Scientist: How does a small helical binder suit a site where aromatic rings lie among polar groups and charges of both signs? The target is a DUF952 domain-containing protein from Streptomyces.

Its sequence is: MPEPTPTPDPSLTPTPDPTTPILHLTERVLWDEARARGVYEMSTRGRTLQEEGFVHCSTAAQLPATAATFYADLDDLVVLVIDPALLGVPVRYEAARPGGEEFPHVYGPIPVAAVVEARAWPQA

The starting minibinder is: DEERIIEELIEIVRRRLRRRKDPLMEKPFENFLKFRQRLKESGEDNFEELISGLEYLLIFLRN

Predicted complex (target, then binder):
């Protein structure tokens, strides 16, 4: 398996199905810039991957709260649908605190090729 | 008890925002408080969505 980084023990926290897409909500302008460069290197709300240490992502169930909290004041948003098998960097499901809700964190740049769909938020 | 959990997390976020002076997270916290207020006005209480928003904020304010 090409997963050399430590992952949470499944007996401690349930791992979502490995085919579950990872979603990242972002501004269209940031996605356009990433497409020009070939990699996406931002996180949430203008914080960079370098500043945060990971790209903070969401499951489909988590996305409405992410949008309402982090992006309600912004327009022209896109959801990046990411195939984790195409990432080439570790994905960790992590919470802010023990027992808290876990979010997928991508520990490295996201290749544009790993983004299998970019769709408007909210969908038209 | 769900309301107490929400209030405790809000106070943690508020305290951490003051300490960090993080301008990028000020607007998201404002958005969250408005979102919570709109849910109260509609008569809906979506604990899972409120917790998710607060947990996301706490990740960015973890230090």
């Amino acid at each position: 398996m090409p997963e050399p980084t430590p992952t949470p023990d499944p007996s401690l926290t349930p791992t979502p199905d490995p085919t579950t897409p990872i979603l990242h909500l972002t501004e269209r302008v940031l996605w356009d810039e990433a497409r020009a460069r070939g990699v996406y290197e931002m996180s949430t709300r203008g914080r960079t991957l370098q500043e945060e240490g990971f790209v903070h992502c969401s499951t489909a169930a988590q996305l409405p709260a992410t949008a309402a909290t982090f992006y309600a004041d912004l327009d022209d948003l896109v959801v990046l649908v990411i195939d984790p098998a195409l990432l080439g960097v570790p994905v960790r499901y992590e919470a802010a605190r023990p027992g808290g809700e876990e979010f997928p964190h991508v520990y490295g740049p996201i290749p544009v090729a790993a983004v299998v769909e970019a769709r408007a938020w909210p969908q038209a | 008890d769900e309301e107490r959990i929400i209030e405790e997390l809000i106070e943690i976020v508020r305290r951490r925002l003051r300490r960090r002076k993080d301008p990028l997270m000020e607007k998201p916290f404002e958005n969250f408080l408005k979102f919570r207020q709109r849910l109260k006005e509609s008569g809906e209480d979506n604990f899972e969505e409120l917790i998710s928003g607060l947990e996301y904020l706490l990740i960015f304010l973890r230090n």

Colleague: We can compare each mutant with the reference, the best design so far. Every structure here, and every gain, loss or tie, is computed rather than measured.

Scientist: Does Asn31 to Ile, in the binder's second helix, hurt binding?

Colleague: Yes, predicted binding suffers greatly. Asn31 hydrogen-bonds to the target's Asp73 and Thr69 backbone, which an isoleucine side chain cannot do. That is a plausible cause, though the mutant cannot be placed reliably on the target.

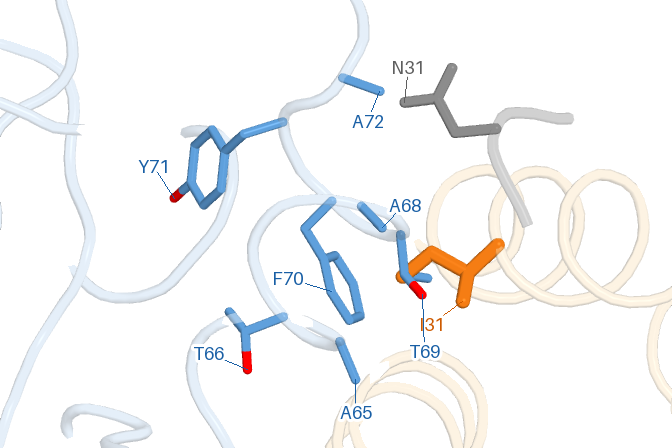
Asn31 to Ile, overlaid on the reference pose near target Thr69 and Ala72, with the old side chain gray, the new one orange and target residues blue. Here and below, any dashes link polar atoms that lie close in one sampled model; the text goes by what most predictions agree on, which may be fewer bonds.

Scientist: With Glu55 to Gln, in the third helix, does the binder hold on less or more avidly?

Colleague: Less avidly, by prediction. Glu55 forms a salt bridge with target Arg97 and rests against target Glu101. Glutamine, similar in size but neutral, only grazes the surface, suggesting that the charge matters.

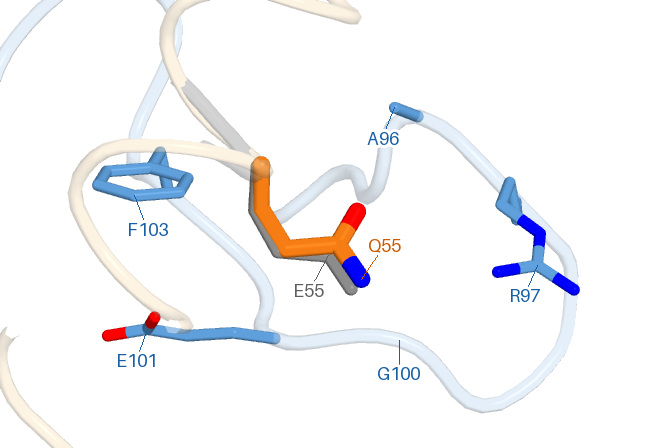
Glu55 to Gln near target Arg97 and Glu101.

Scientist: Suppose we make Ile59 to Asn, in the same helix. Is the binder poorer?

Colleague: Yes, it is expected to be. Ile59 nestles against target Phe54, His56, Ala96, Phe103 and His105. Asparagine hydrogen-bonds to both histidines but leaves the phenylalanines, and the new bonds apparently fail to repay the lost hydrophobic contact.

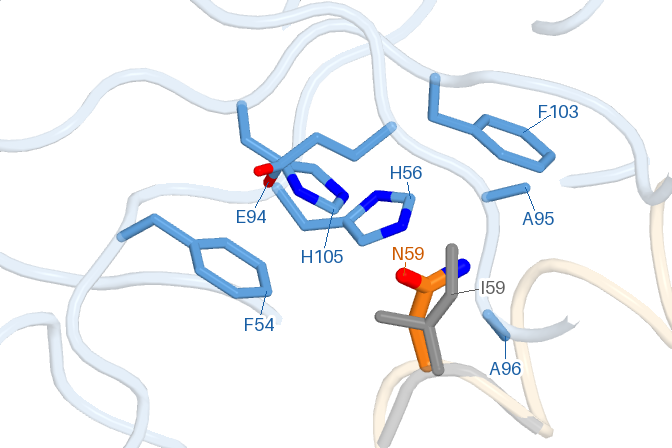
Ile59 to Asn among target Phe54, His56, Phe103 and His105.

Scientist: Does Ile59 to Val hurt binding?

Colleague: No, predicted binding is essentially unchanged. Valine no longer reaches target Phe103 or His105, but its nonpolar contact with target Phe54, His56 and Ala96 seems sufficient. The reference keeps isoleucine.

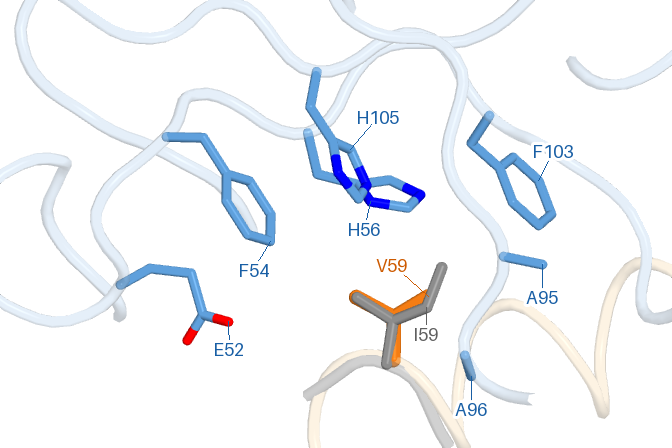
Ile59 to Val beside target Phe54, His56 and Ala96.

Scientist: Does the Phe32 to Gln mutant, altered in the second helix, bind less or more avidly?

Colleague: Far less avidly, as modelled. Phe32 only brushes target Thr69, while glutamine hydrogen-bonds to it. However, binder Asn31 loses its packing against target Thr69 and Ala72, and binder Phe35 leaves target Ala68. The ring may help hold this helix in position.

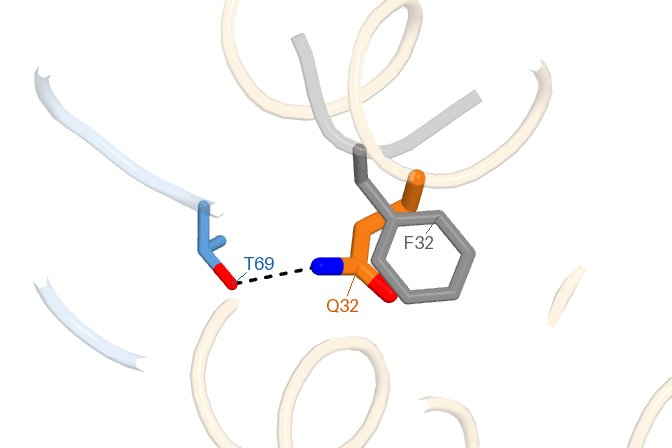
Phe32 to Gln beside target Thr69.

Scientist: Suppose the replacement is Ile59 to Tyr. Is that a poorer binder?

Colleague: Yes, by prediction. Of isoleucine's target partners, tyrosine retains only Phe54, and binder Arg62 loses its own contact with that ring. Tyrosine is probably too bulky to settle here.

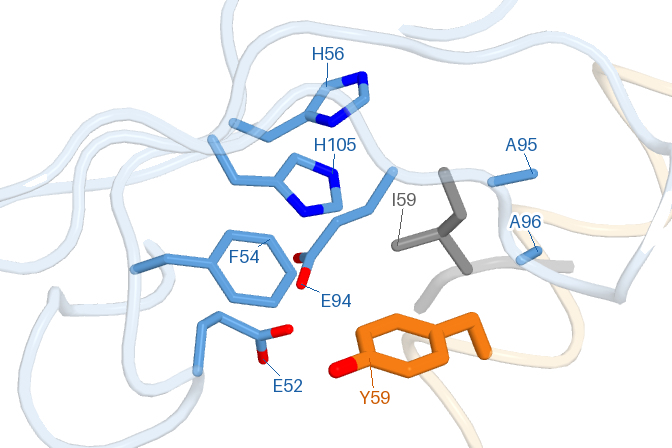
Ile59 to Tyr near target Phe54, His56 and His105.

Scientist: Does Ser52 to Ala, in the binder's third helix, hurt?

Colleague: Yes, it weakens computed binding. The serine hydrogen-bonds to target Glu101, whereas alanine lacks the hydroxyl and makes only glancing contacts. Losing that bond is the likely cost.

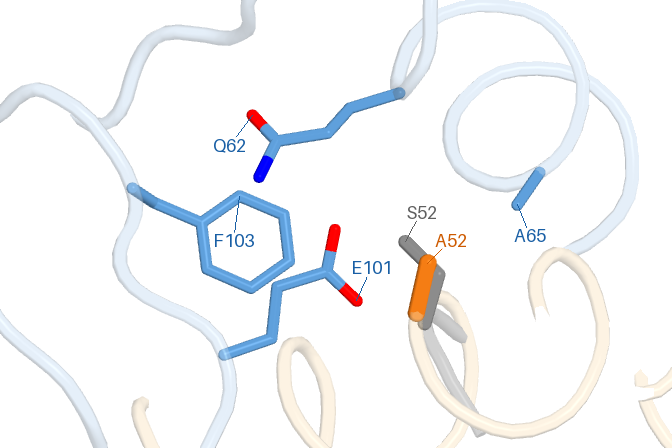
Ser52 to Ala near target Ala65, Glu101 and Phe103.

Scientist: Is binding weaker or stronger with Glu55 to Arg?

Colleague: Far weaker, the prediction says. The acid that pairs with target Arg97 becomes a positive group, so repulsion is a reasonable guess, but there is no dependable pose to confirm it.

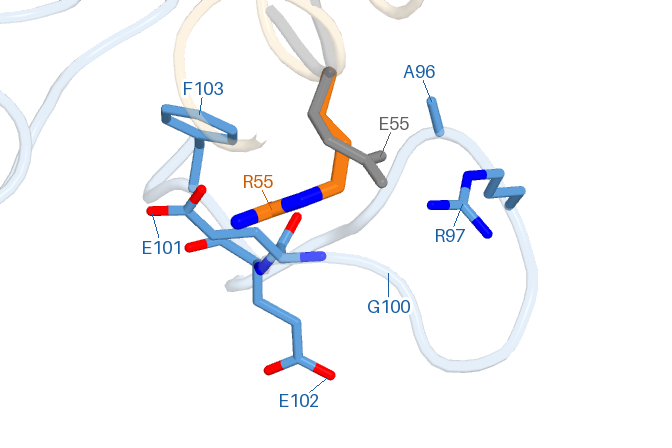
Glu55 to Arg, overlaid on the reference pose near target Arg97 and Glu101.

Scientist: Suppose we take Asp22 to Gln, in the loop before the second helix. Does the binder become poorer?

Colleague: Yes, as computed. Asp22 forms a salt bridge with target Arg47, which glutamine hardly reaches. Hydrogen bonds also disappear between the binder's Phe60 backbone and target Arg47, and between binder Arg62 and the target's Glu52 backbone. The acid may steady this whole edge.

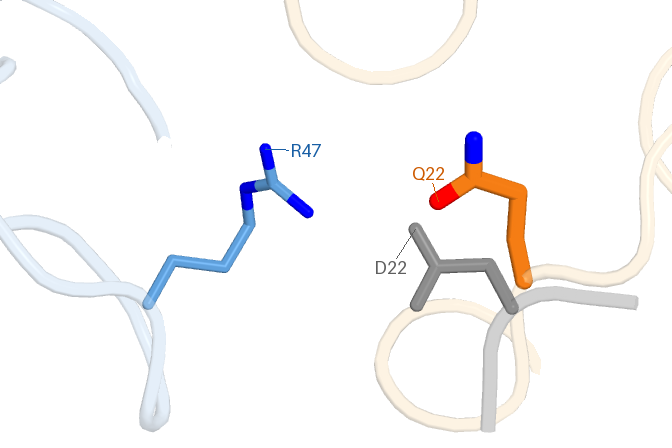
Asp22 to Gln beside target Arg47.

Scientist: Does Glu55 to Val hurt binding?

Colleague: Yes, the predicted loss is large. Valine cannot form the salt bridge to target Arg97. The mutant's placement is uncertain, so contacts cannot explain the size of the drop.

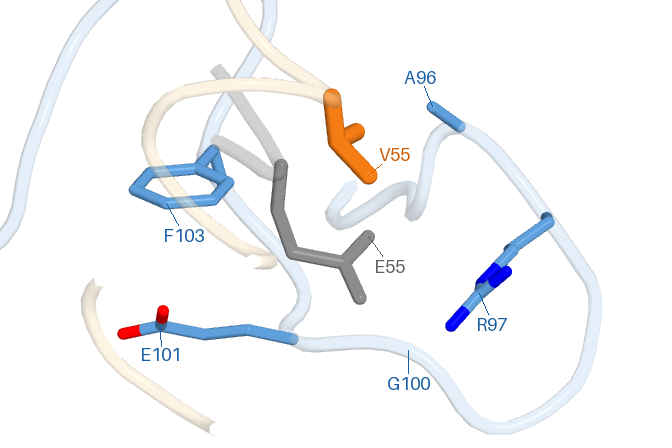
Glu55 to Val near target Ala96, Arg97 and Glu101.

Scientist: Does the Glu55 to Asp mutant bind less or more avidly than the reference?

Colleague: More avidly, by prediction, and it becomes the reference. Aspartate keeps the salt bridge to target Arg97 and adds a hydrogen bond to the backbone of target Glu101, despite approaching that residue's negative charge. Binder Leu9 also meets Arg97, although binder Phe60 loses its backbone bond to target Arg47. The shorter acid seems to fit more closely.

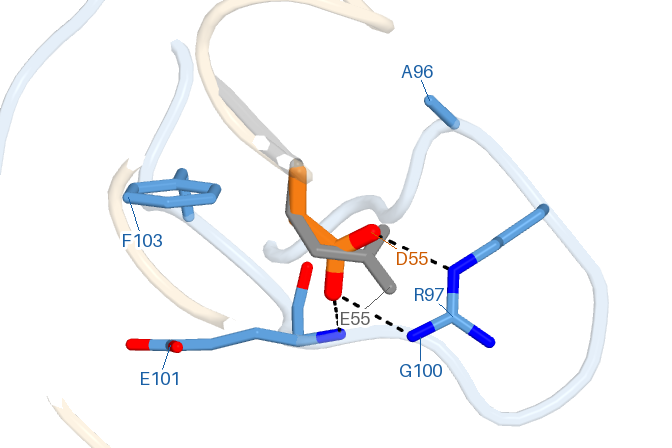
Glu55 to Asp beside target Arg97, Gly100 and Glu101.

Scientist: Suppose we add Lys27 to Asp, in the second helix. Is the binder poorer?

Colleague: Yes, much poorer in the prediction. Lys27 lies against target Asp73. Aspartate gains a salt bridge with target Arg45 but puts negative charge beside Asp73, and that repulsion may outweigh the gain. Lysine stays.

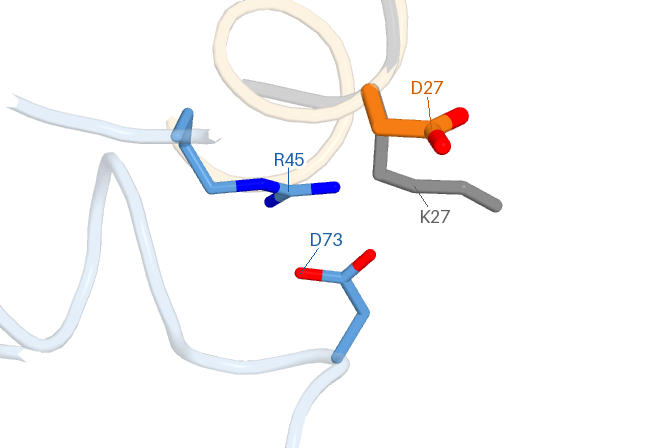
Lys27 to Asp with target Arg45 and Asp73.

Scientist: Does Tyr56 to Gln, in the binder's third helix, hurt binding?

Colleague: No, it is predicted to help, and it joins Asp55 in the reference. Tyrosine hydrogen-bonds to target Thr44. Glutamine bonds instead to target His56 and Thr66 while still lying against target Phe70 and Phe103. Its amide appears to suit the polar groups among these rings. Binder Leu24, Met25 and Asn31 also gain contacts, which may contribute.

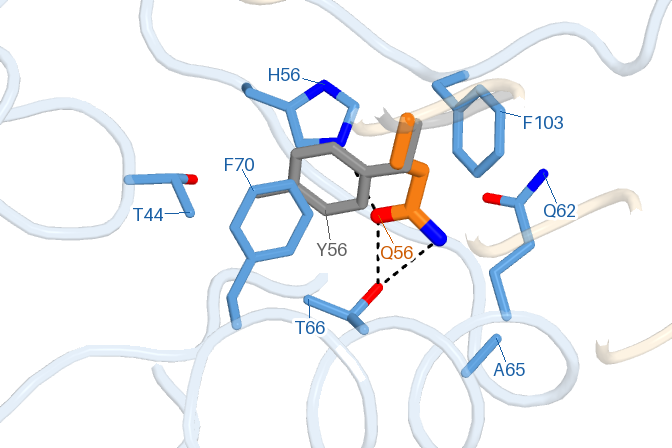
Tyr56 to Gln among target Thr44, His56, Thr66, Phe70 and Phe103.

Scientist: With Glu49 to Gln, earlier in that helix, is binding less or more avid?

Colleague: About equally avid, as computed. Either side chain merely skims target Pro64 and Ala65, so the charge probably has little to do there. Glutamate is retained.

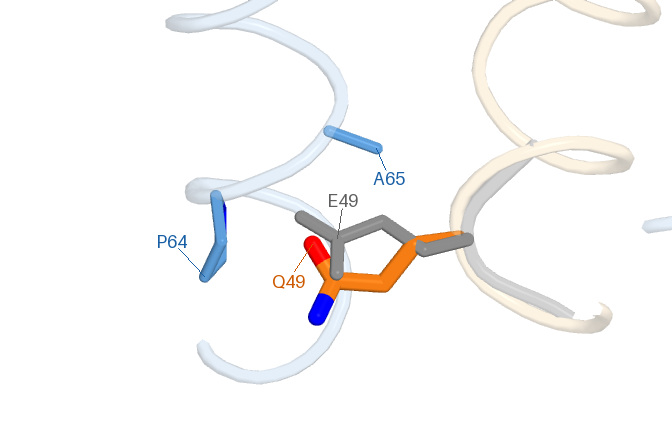
Glu49 to Gln near target Pro64 and Ala65.

Scientist: Suppose the third helix carries Phe60 to Leu. Is the binder poorer?

Colleague: No, it is expected to be about as good. Leucine keeps the ring's contacts with target Thr44, Glu52, His56 and Phe70, while packing against target Arg47 gives way to a backbone hydrogen bond. Aromaticity seems dispensable, though the reference keeps Phe60.

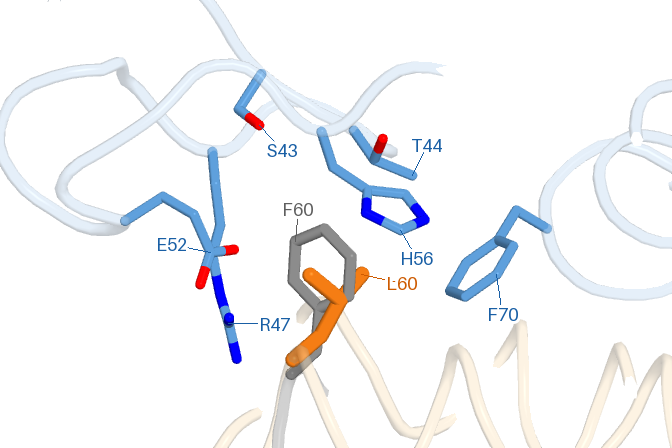
Phe60 to Leu among target Thr44, Arg47, His56 and Phe70.

Scientist: Does Leu24 to Glu, in the second helix, hurt binding?

Colleague: No, modelled binding is much the same, and leucine remains. Leu24 rests on target Gly46 and Arg47. Glutamate forms a salt bridge with Arg47 but comes close to target Glu51, so attraction and repulsion may cancel.

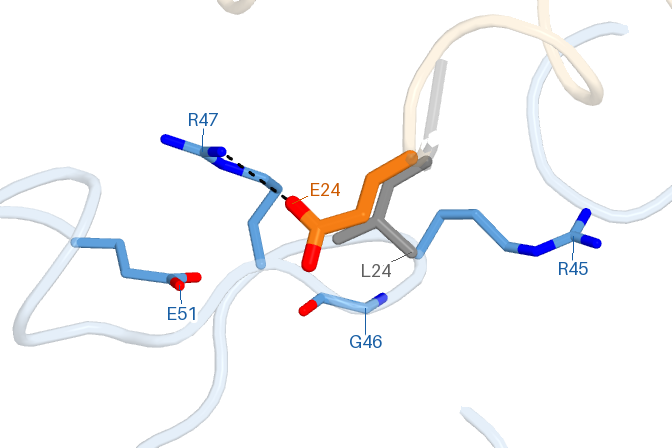
Leu24 to Glu near target Gly46, Arg47 and Glu51.

Scientist: Which design is best overall?

Colleague: The one carrying Glu55 to Asp and Tyr56 to Gln. It is predicted to bind far better than the starting design, with a confidently modelled interface.

Its sequence is: DEERIIEELIEIVRRRLRRRKDPLMEKPFENFLKFRQRLKESGEDNFEELISGLDQLLIFLRN

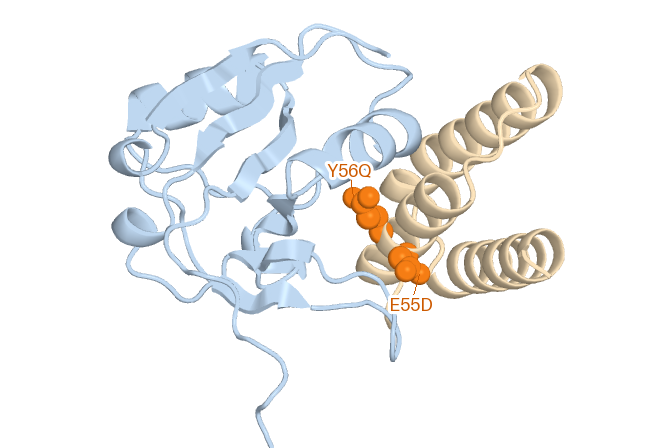
The final complex, with the target pale blue, the binder pale orange and binder Asp55 and Gln56 as orange spheres.

Scientist: What does this target want from a binder?

Colleague: The predictions favor acids at binder positions 22 and 55, facing target Arg47 and Arg97, with aspartate preferred at 55. They favor hydrogen bonding from binder Asn31, Ser52 and Gln56, compact hydrophobic isoleucine or valine at 59, and phenylalanine or leucine at 60. Binder Phe32 is worth keeping despite its scant direct contact.

They disfavor removing either acid's charge, putting asparagine or bulky tyrosine at 59, and trading binder Lys27 for an acid beside target Asp73. A new hydrogen bond or salt bridge is not expected to be enough when it sacrifices important packing or brings a competing repulsion.